# Nanobody design against a gammaproteobacterial gamma-glutamylcyclotransferase AIG2-like domain-containing protein

Target sequence: MAGLEGGQILYYAYGSNLHPERLGARIPSSRLLGTAELSGYQLLFHKRGADQSAKCNALFTGDDKHLLLGALFAMDAAEKPILDEIEGAGYVVSEVMVKHQGDEHLAFMYVAEPDYIDESLKPYQWYKEFVYHGARFLAFPERYIGDLIDVAAVDDADSERHARNERVLARMR

Starting nanobody, numbered sequentially along the chain: EVQLVESGGGLVQAGGSLRLSCVASGITFELDFMAWYRQPPGNERDWVATILDDITVYADSVKGRFTVSRDNAKNTLYLQMNSLEPEDTATYYCWDFEEEIWGQGTLVTVSS

This is the structural model for those sequences.
């Protein structure tokens, strides 16, 4: 397994943790290895968050025309419980083979539990912007970014939560 | 407005102990995601420990010697430092992940 130090694991982020500034602030050991692809999966905003808004999910479709793009991070295994807590209820860990620089790597990602899928919810605008700015930072194809822009979002009525997330986003623009 | 104030630093001999405090003001402690960092003289800040709700994690260099804890009634984060070594000499800072603020720091000097 090339590139791993002892005690490190591989994390595949495809949503709000795409940008290394956001993940690194919460998981200090994280190190971006680069972009990675996961075939047969589709990005959807339909996982019910604790704030009653939609969060990202990686939906397995089995269709080889569906391609999920993400960031591959190395991180210390000791910090995984912190990341688990950040992701919160409604996600479970799935191990997947992702393609990075022509090679496949075993990594973990978070996927929505079936009971936490809610097609009626929309993401908050600030959440969608974390995904968008991460995708831009990683130079995802314009068609992929265009699909992200097209996702309908709503304003967050909680002004303090909005302001806190806008401050973080300002560092990513 | 949120402020973090560290205290408890000082001069201690190797093998000794200190307890640092970080008092948060201007917030309710529903902001449960905190960390300790340290900056050795002439170096960058290094991560020491993180607390998120009931979960604590530590840098390898301090595992078994340092313990982070929280007293919600006092809005205070603690770092208990035991078996101190000269390489633990640093200015220690607390960090609030949600507010993204640092305290002013408290100096710990461990003499040999």
């Amino acid at each position: 397994m090339a590139g791993l130090e002892g005690g490190q694991i591989l994390y595949y982020a495809y949503g709000s943790n795409l940008h290394p500034e956001r993940l690194g602030a919460r998981i200090p050991s994280s190190r971006l290895l680069g972009t990675a692809e996961l075939s047969g999966y589709q990005l959807l905003f339909h996982k019910r968050g604790a704030d009653q808004s939609a969060k990202c999910n990686a939906l397995f479709t089995g269709d080889d025309k569906h391609l999920l793009l993400g960031a591959l991070f190395a991180m210390d295994a000791a910090e995984k419980p912190i990341l688990d807590e950040i992701e919160g209820a409604g996600y479970v860990v799935s191990e997947v083979m992702v393609k990075h620089q022509g090679d496949e790597h075993l990594a973990f990602m978070y996927v929505a539990e079936p009971d936490y899928i809610d097609e009626s919810l929309k993401p908050y605008q600030w959440y969608k912007e974390f995904v968008y700015h991460g995708a831009r930072f990683l130079a995802f194809p314009e068609r992929y970014i265009g699909d992200l822009i097209d996702v309908a979002a709503v304003d967050d009525a909680d002004s303090e939560r909005h302001a806190r997330n806008e401050r973080v986003l300002a560092r990513m623009r | 407005e949120v402020q973090l104030v560290e205290s408890g630093g000082g001069l201690v001999q190797a093998g000794g102990s200190l307890r640092l405090s970080c008092v948060a003001s201007g917030i309710t402690f529903e902001l449960d995601f905190m960390a300790w960092y340290r900056q050795p003289p002439g170096n960058e800040r290094d991560w020491v420990a993180t607390i998120l709700d009931d979960i604590t994690v530590y840098a390898d260099s301090v595992k078994g010697r340092f313990t982070v804890s929280r007293d919600n009634a006092k809005n205070t984060l603690y770092l208990q430092m035991n078996s101190l070594e000269p390489e633990d000499t640093a200015t220690y800072y607390c960090w609030d992940f949600e507010e993204e603020i640092w305290g002013q720091g408290t100096l710990v000097t461990v003499s040999s």

Every structure and binding effect described here is a computed prediction, not a measurement.

## 1. E100G

With E100G in CDR3, predicted affinity fell relative to the starting design. Neither molecule could be placed reliably on the target, so there were no contacts to explain the difference. The starting design remained the parent.

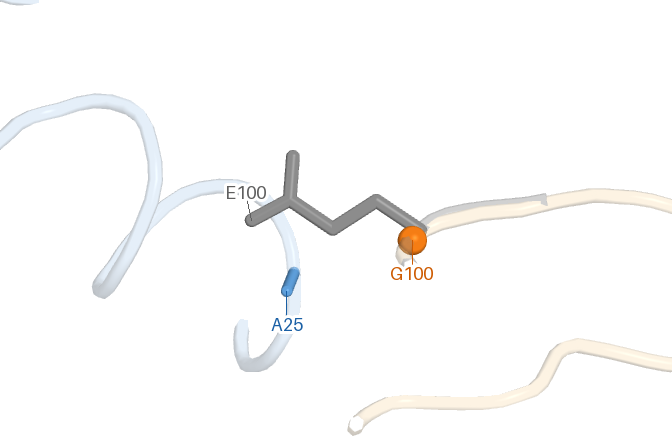
E100G near target Ala25, with the old binder laid onto the new pose; in the close-ups the old side chain is gray, the new one orange and the target's residues blue. These views use one predicted model apiece and draw its polar contacts as dashes; only those that persist from model to model count as bonds in the text.

## 2. I55V+F97V

The prediction for I55V+F97V was a large gain in binding, and a well-defined complex emerged. Val55 in CDR2 lay against the target's helical Pro81, Ile82 and Glu85, while Val97 in CDR3 rested on Arg26 of another helix. Both substitutions trimmed a hydrophobic side chain, which may have let the loops settle closer, though neither could be credited separately. This candidate became the parent.

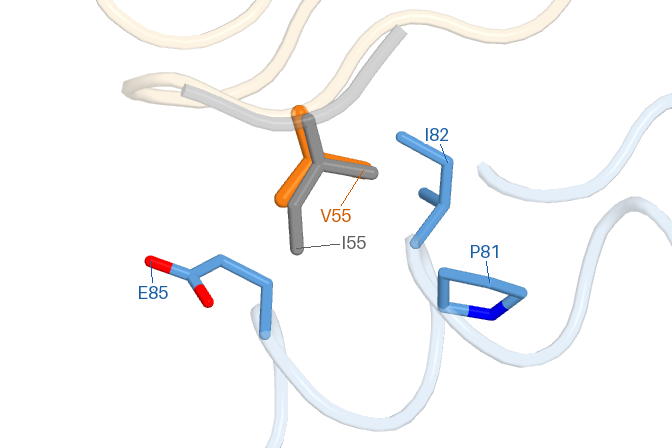
I55V beside target Pro81, Ile82 and Glu85.

## 3. L52Y+W95M

Carrying L52Y+W95M, the binder was predicted to bind far worse than the parent. In CDR2, Leu52 had touched the target's Ile82, Glu85 and Ile86. In CDR3, Trp95 had covered target Ala25 and hydrogen-bonded to its backbone, which methionine's side chain cannot do. That loss, or a bulky tyrosine with a hydroxyl beside two isoleucines, could explain why the candidate had no dependable pose.

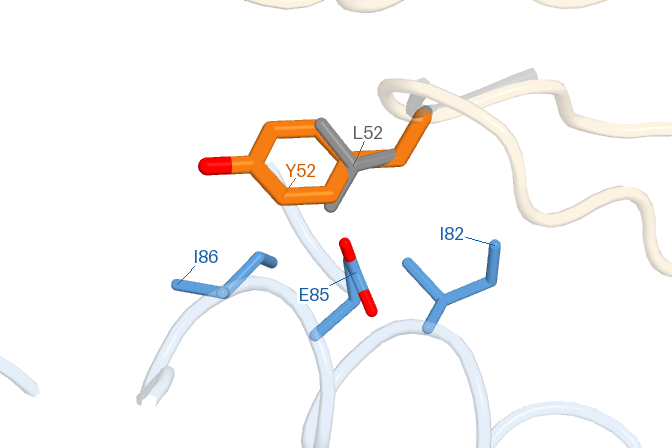
L52Y with target Ile82, Glu85 and Ile86.

## 4. F29S+E99D

The F29S+E99D candidate was expected to bind about as tightly as the parent. In CDR1, Ser29 gave up the contacts Phe29 had made with target Glu160 and Arg164. In CDR3, Glu99 had formed salt bridges with target Arg164 and Arg167 and a backbone hydrogen bond to Arg171, whereas the shorter aspartate only grazed the last two.

Elsewhere, the binder's Thr28 left target Glu160 and its framework Trp47 reached Glu79. So much lost at so little cost suggested that these contacts were dispensable. The parent was kept.

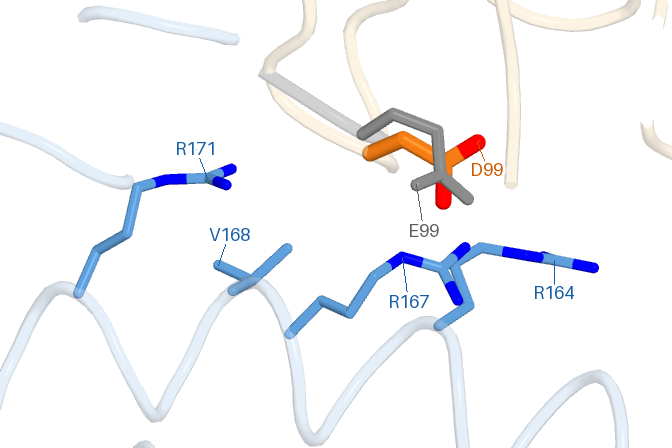
E99D near target Arg164, Arg167, Val168 and Arg171.

## 5. E98W

Placing E98W in CDR3 lowered the computed affinity. Glu98 had both leaned against target Arg164 and formed a salt bridge with it; tryptophan kept only the nonionic contact. Although the binder's Trp47 again reached target Glu79, the result suggested that charge pairing mattered more than surface area at position 98.

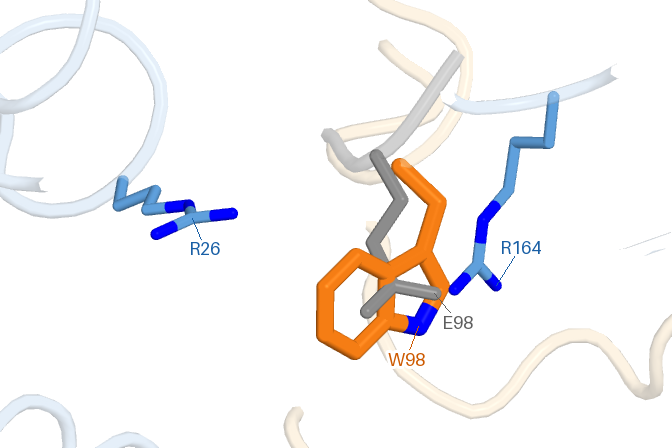
E98W with target Arg26 and Arg164.

## 6. T28Y+F33W

For T28Y+F33W, both in CDR1, predicted binding was sharply down. The binder's Thr28 had hydrogen-bonded to target Glu160, and tyrosine found no lasting partner. Phe33 had touched target Arg26, Ile82 and Ile86, but tryptophan lost Ile82, and a new contact between Trp47 and target Glu79 did not compensate. Since candidate 4 had shed the Thr28 contact harmlessly, a poorly fitting indole at 33 was the likelier cause, though it was never tried alone.

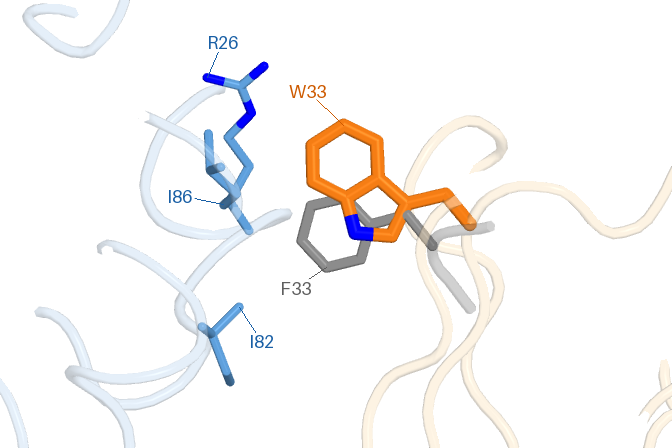
F33W among target Arg26, Ile82 and Ile86.

## 7. T50S+V55A

With T50S+V55A in CDR2, the modelled binding was much weaker than the parent's, and no convincing complex formed. Thr50 had touched target Ile82, and Val55 had covered Pro81, Ile82 and Glu85. Both substitutions removed carbon from the same patch, probably leaving too little nonpolar surface against that helix.

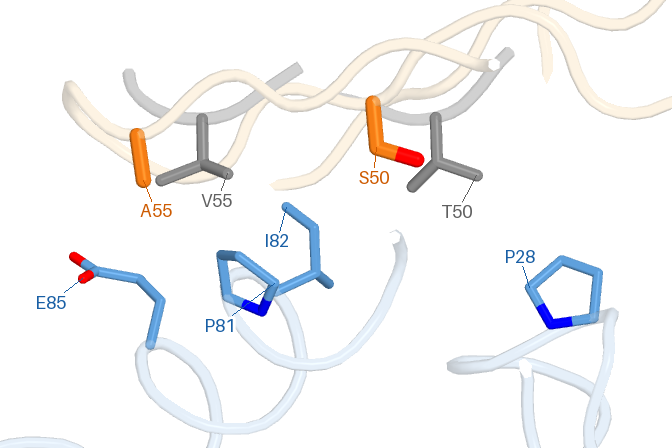
T50S+V55A with target Pro28, Pro81, Ile82 and Glu85.

## 8. E100W

The E100W candidate was predicted to bind more tightly than the parent. Glu100 had made a salt bridge with target Arg22 and touched Ala25 and Val168. Tryptophan surrendered the ion pair but spread across Glu21, Arg22, Ala25, Val168, Arg171 and Met172, spanning two helical segments of the target.

A broad ring can lie on the aliphatic stems of charged residues as well as on hydrophobic ones, and that coverage apparently outweighed the salt bridge. The earlier setback with glycine was consistent with this. E100W was carried forward in the new parent.

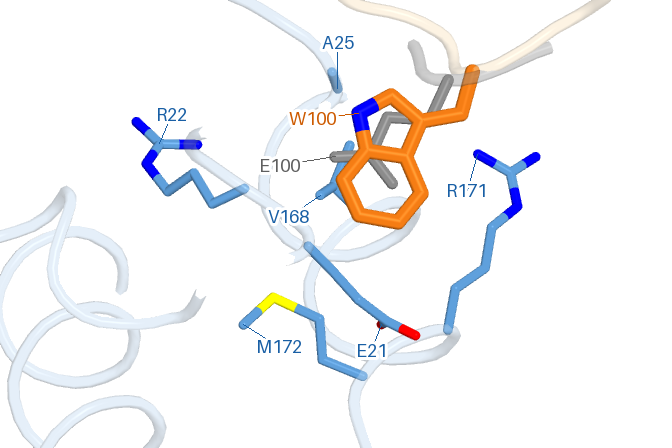
E100W among target Glu21, Arg22, Ala25, Val168, Arg171 and Met172.

## 9. D53K+V97D

Introducing D53K+V97D reduced the expected affinity, even though both new residues formed salt bridges. In CDR2, Lys53 paired with target Glu85, where Asp53 had faced a like charge. Asp97 paired with target Arg26, replacing valine's nonpolar contact, while the binder's Glu98 lost its packing against Arg164. The cost of stripping water from the new charges may have exceeded what they returned.

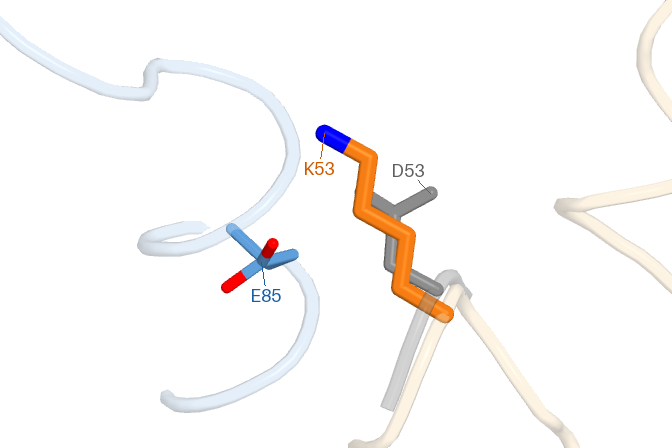
D53K beside target Glu85.

## 10. T50I+I101F

The computed verdict on T50I+I101F was a steep drop in binding, with no trustworthy pose. Thr50 had sat against target Ile82, while Ile101 in CDR3 had only brushed Arg171. Isoleucine might have crowded the contact at 50, or phenylalanine might have disturbed the loop next to Trp100; the pair could not be disentangled.

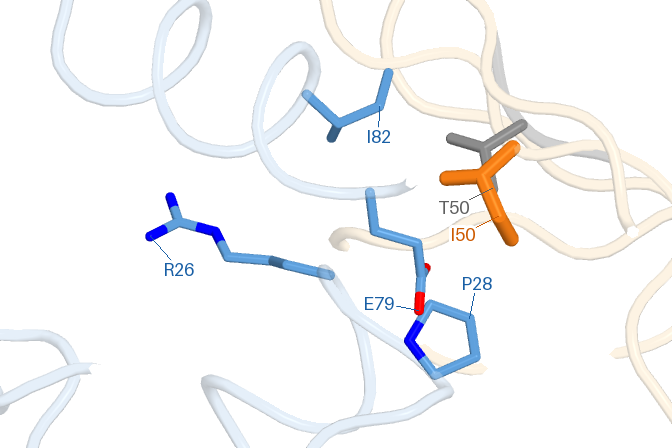
T50I with target Arg26, Pro28, Glu79 and Ile82, the variant laid onto the earlier design's pose.

## 11. V97W

Carrying V97W alone, the binder was predicted to fare far worse than the parent and no longer docked convincingly. Valine had fitted against target Arg26, where an indole probably lacked room. The starting design, with phenylalanine here, had also failed to settle, which supported a size limit at position 97.

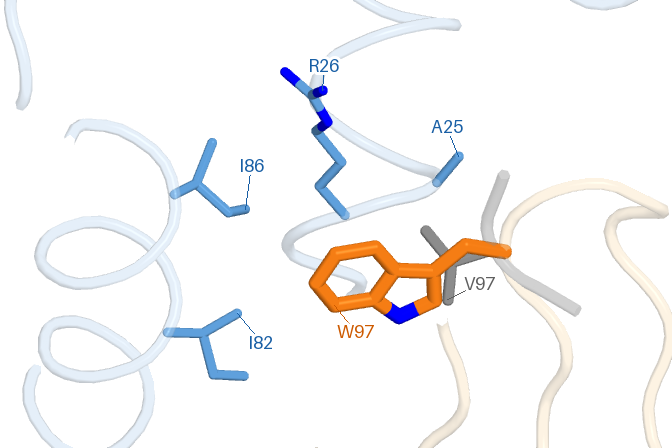
V97W near target Ala25, Arg26, Ile82 and Ile86.

## 12. L52N

The L52N candidate was expected to bind much less tightly than the parent, and its placement became uncertain. Leu52 had covered target Ile82, Glu85 and Ile86. Asparagine is similar in size but polar, so this single substitution pointed to a need for hydrophobic character opposite the two isoleucines.

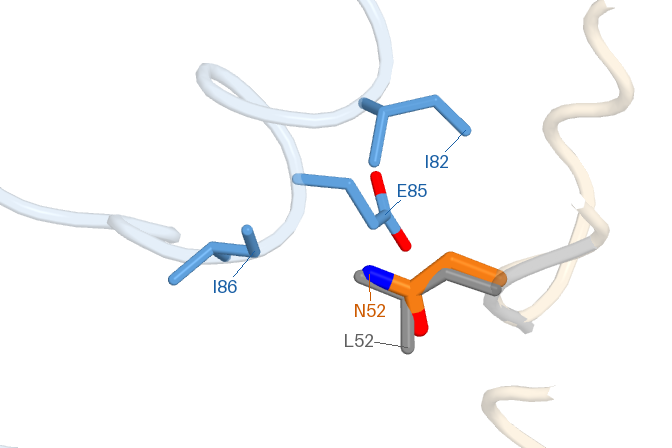
L52N with target Ile82, Glu85 and Ile86.

## 13. L52F+E99R

With L52F+E99R, predicted affinity rose and the pose shifted. Phe52 kept target Glu85 and Ile86 but left Ile82, as did the binder's Phe33 and Thr50. Arg99 lost glutamate's contact with target Arg164, its salt bridge to Arg167 and its backbone hydrogen bond to Arg171, and instead sat near the like-charged Arg167.

In exchange, Asp32 in CDR1 formed a salt bridge with target Arg164, and Trp47 traded target Pro28 for Pro81. Neither substitution's own contacts explained the gain, which may have come from the rearrangement as a whole. Both were carried forward in the new parent.

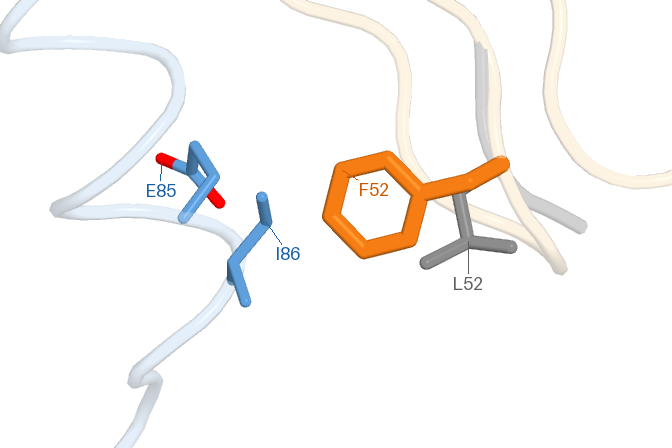
L52F beside target Glu85 and Ile86, with the old binder laid onto the new pose.

## 14. V57K+R99I

The prediction for V57K+R99I was a severe loss of binding, with no credible complex. Val57 in CDR2 had rested on target Pro81 and Glu85, and a long, charged lysine could have spoiled that fit despite the nearby acid. Isoleucine at 99 removed a positive charge near target Arg167, but its effect on the loop could not be separated out.

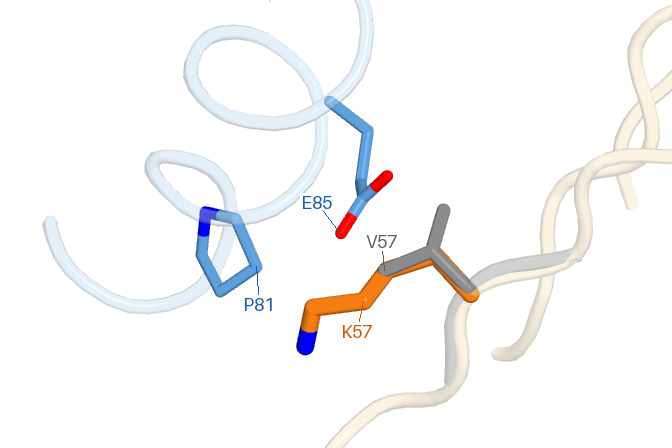
V57K near target Pro81 and Glu85, with the variant laid onto the earlier design's pose.

## 15. E98L

Bearing E98L, the binder fell far below the parent in modelled affinity. In this parent, Glu98 formed a salt bridge with target Arg167 and touched Val168, whereas leucine merely lay against Arg164. The binder's Trp100 also lost target Gly24, and its Glu30 approached the like-charged Glu160, although Tyr37 gained a hydrogen bond to Glu79. Together with E98W, this argued for an acid at position 98, facing the target's arginines.

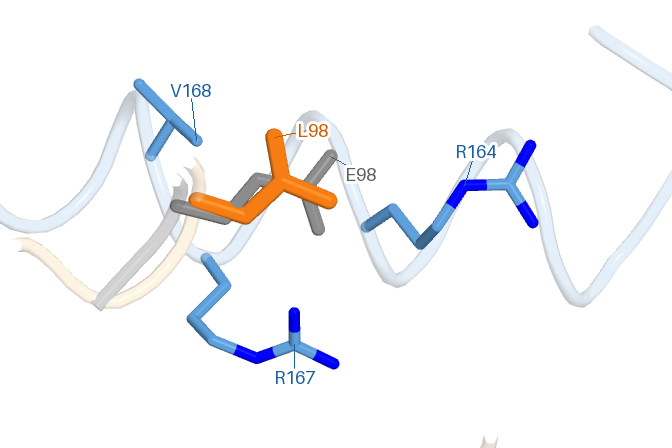
E98L with target Arg164, Arg167 and Val168.

## 16. D53Q+V57K

The D53Q+V57K candidate was computed to bind far more weakly than the parent and could not be placed with confidence. Glutamine could not reproduce the salt bridge that Asp53 now made with target Arg164, and lysine again replaced the valine against Pro81 and Glu85. Two collapses sharing V57K cast suspicion on it, although it never appeared alone.

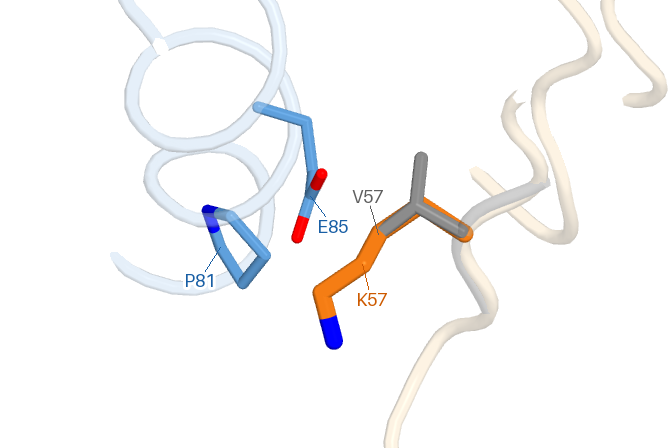
V57K beside target Pro81 and Glu85, with the variant laid onto the earlier design's pose.

## 17. D53N+V55I

With D53N+V55I, predicted affinity held roughly steady while the pose shifted. Asn53 exchanged the salt bridge with target Arg164 for a hydrogen bond to Glu85. Ile55 reached Pro81, Ile82 and Glu85, where valine in this parent touched only Glu85.

The binder's Phe33 and Phe52 picked up target Ile82, Trp47 replaced Tyr37 on target Pro28, and Asp32 let go of Arg164. Added packing seemed to balance the lost ion pairs, and the parent was retained.

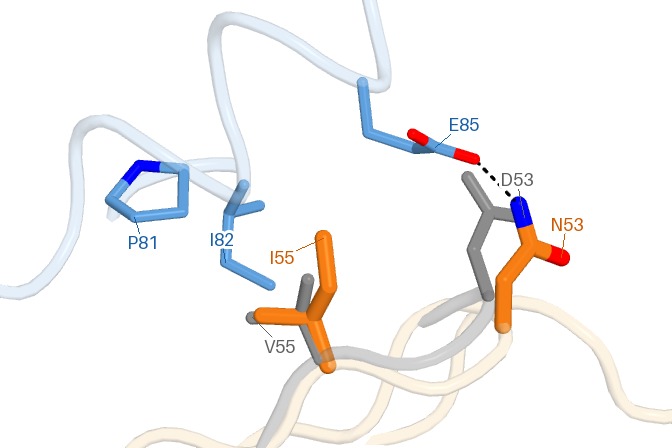
D53N+V55I with target Pro81, Ile82 and Glu85, the old binder laid onto the new pose.

## 18. F52L+V55I

For F52L+V55I, the binding forecast was essentially flat. Leu52 touched target Ile82 and Glu85, where phenylalanine had touched Glu85 and Ile86, and Ile55 again added Pro81 and Ile82. The pose moved much as in candidate 17: the binder's Phe33 gained Ile82, Trp47 took over target Pro28 from Tyr37, and Asp32 lost Arg164. Asp53 also came close to the like-charged Glu85.

The shared V55I may have driven this shift. Its tolerance also hinted that F97V had mattered more in candidate 2. The parent stayed.

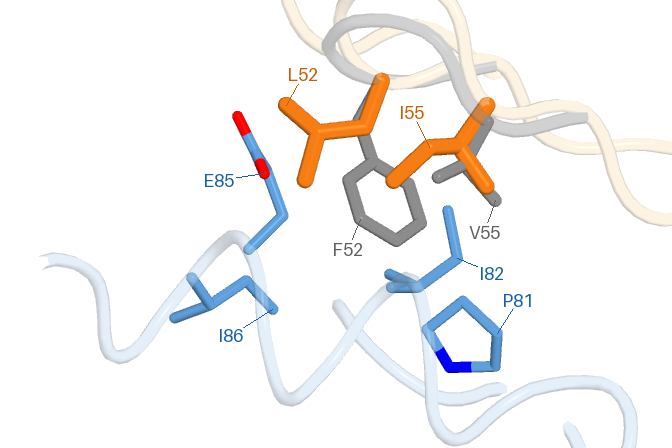
F52L+V55I with target Pro81, Ile82, Glu85 and Ile86, the old binder laid onto the new pose.

## What the predictions favored

The best design was candidate 13, carrying L52F+I55V+F97V+E99R+E100W. It had a confidently modelled interface and was predicted to bind far better than the starting nanobody.

Final sequence: EVQLVESGGGLVQAGGSLRLSCVASGITFELDFMAWYRQPPGNERDWVATIFDDVTVYADSVKGRFTVSRDNAKNTLYLQMNSLEPEDTATYYCWDVERWIWGQGTLVTVSS

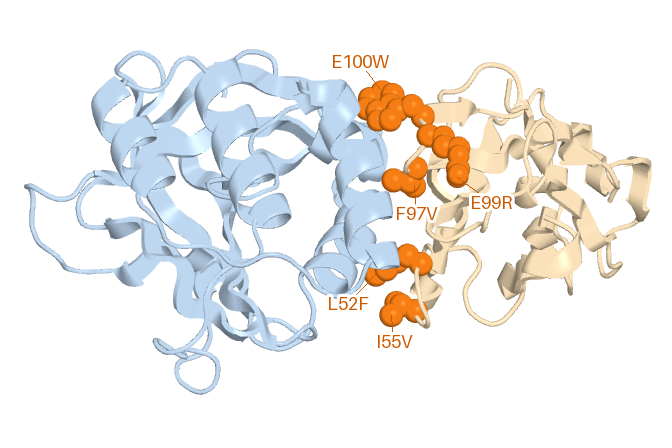
The whole final complex, with the target pale blue, the binder pale orange and the side chains that differ from the start as orange spheres.

Against the target helix bearing Pro81, Ile82, Glu85 and Ile86, the predictions favored a hydrophobic face: leucine or phenylalanine at binder position 52, valine or isoleucine at 55, and valine at 57, supported by Phe33 and framework Trp47. Around target Ala25 and Arg26, they favored a compact valine at 97 and a broad tryptophan at 100 that also reached Arg171. Trp95 supplied a hydrogen bond to the target backbone there, though its value was never isolated.

Charge mattered most clearly at binder position 98, where glutamate paired with target Arg164 or Arg167. The salt bridges from the binder's Asp32 and Asp53 appeared exchangeable for packing, and position 99 did not require an acid.

The clearest things to avoid were asparagine at 52, a large aromatic at 97 and hydrophobic replacements at 98. On the weaker evidence of paired substitutions, the predictions also disfavored tryptophan at 33, changes to Thr50 or Trp95, tyrosine at 52, alanine at 55, lysine at 57 and aspartate at 97. Well-fitted nonpolar contact generally served better here than additional salt bridges.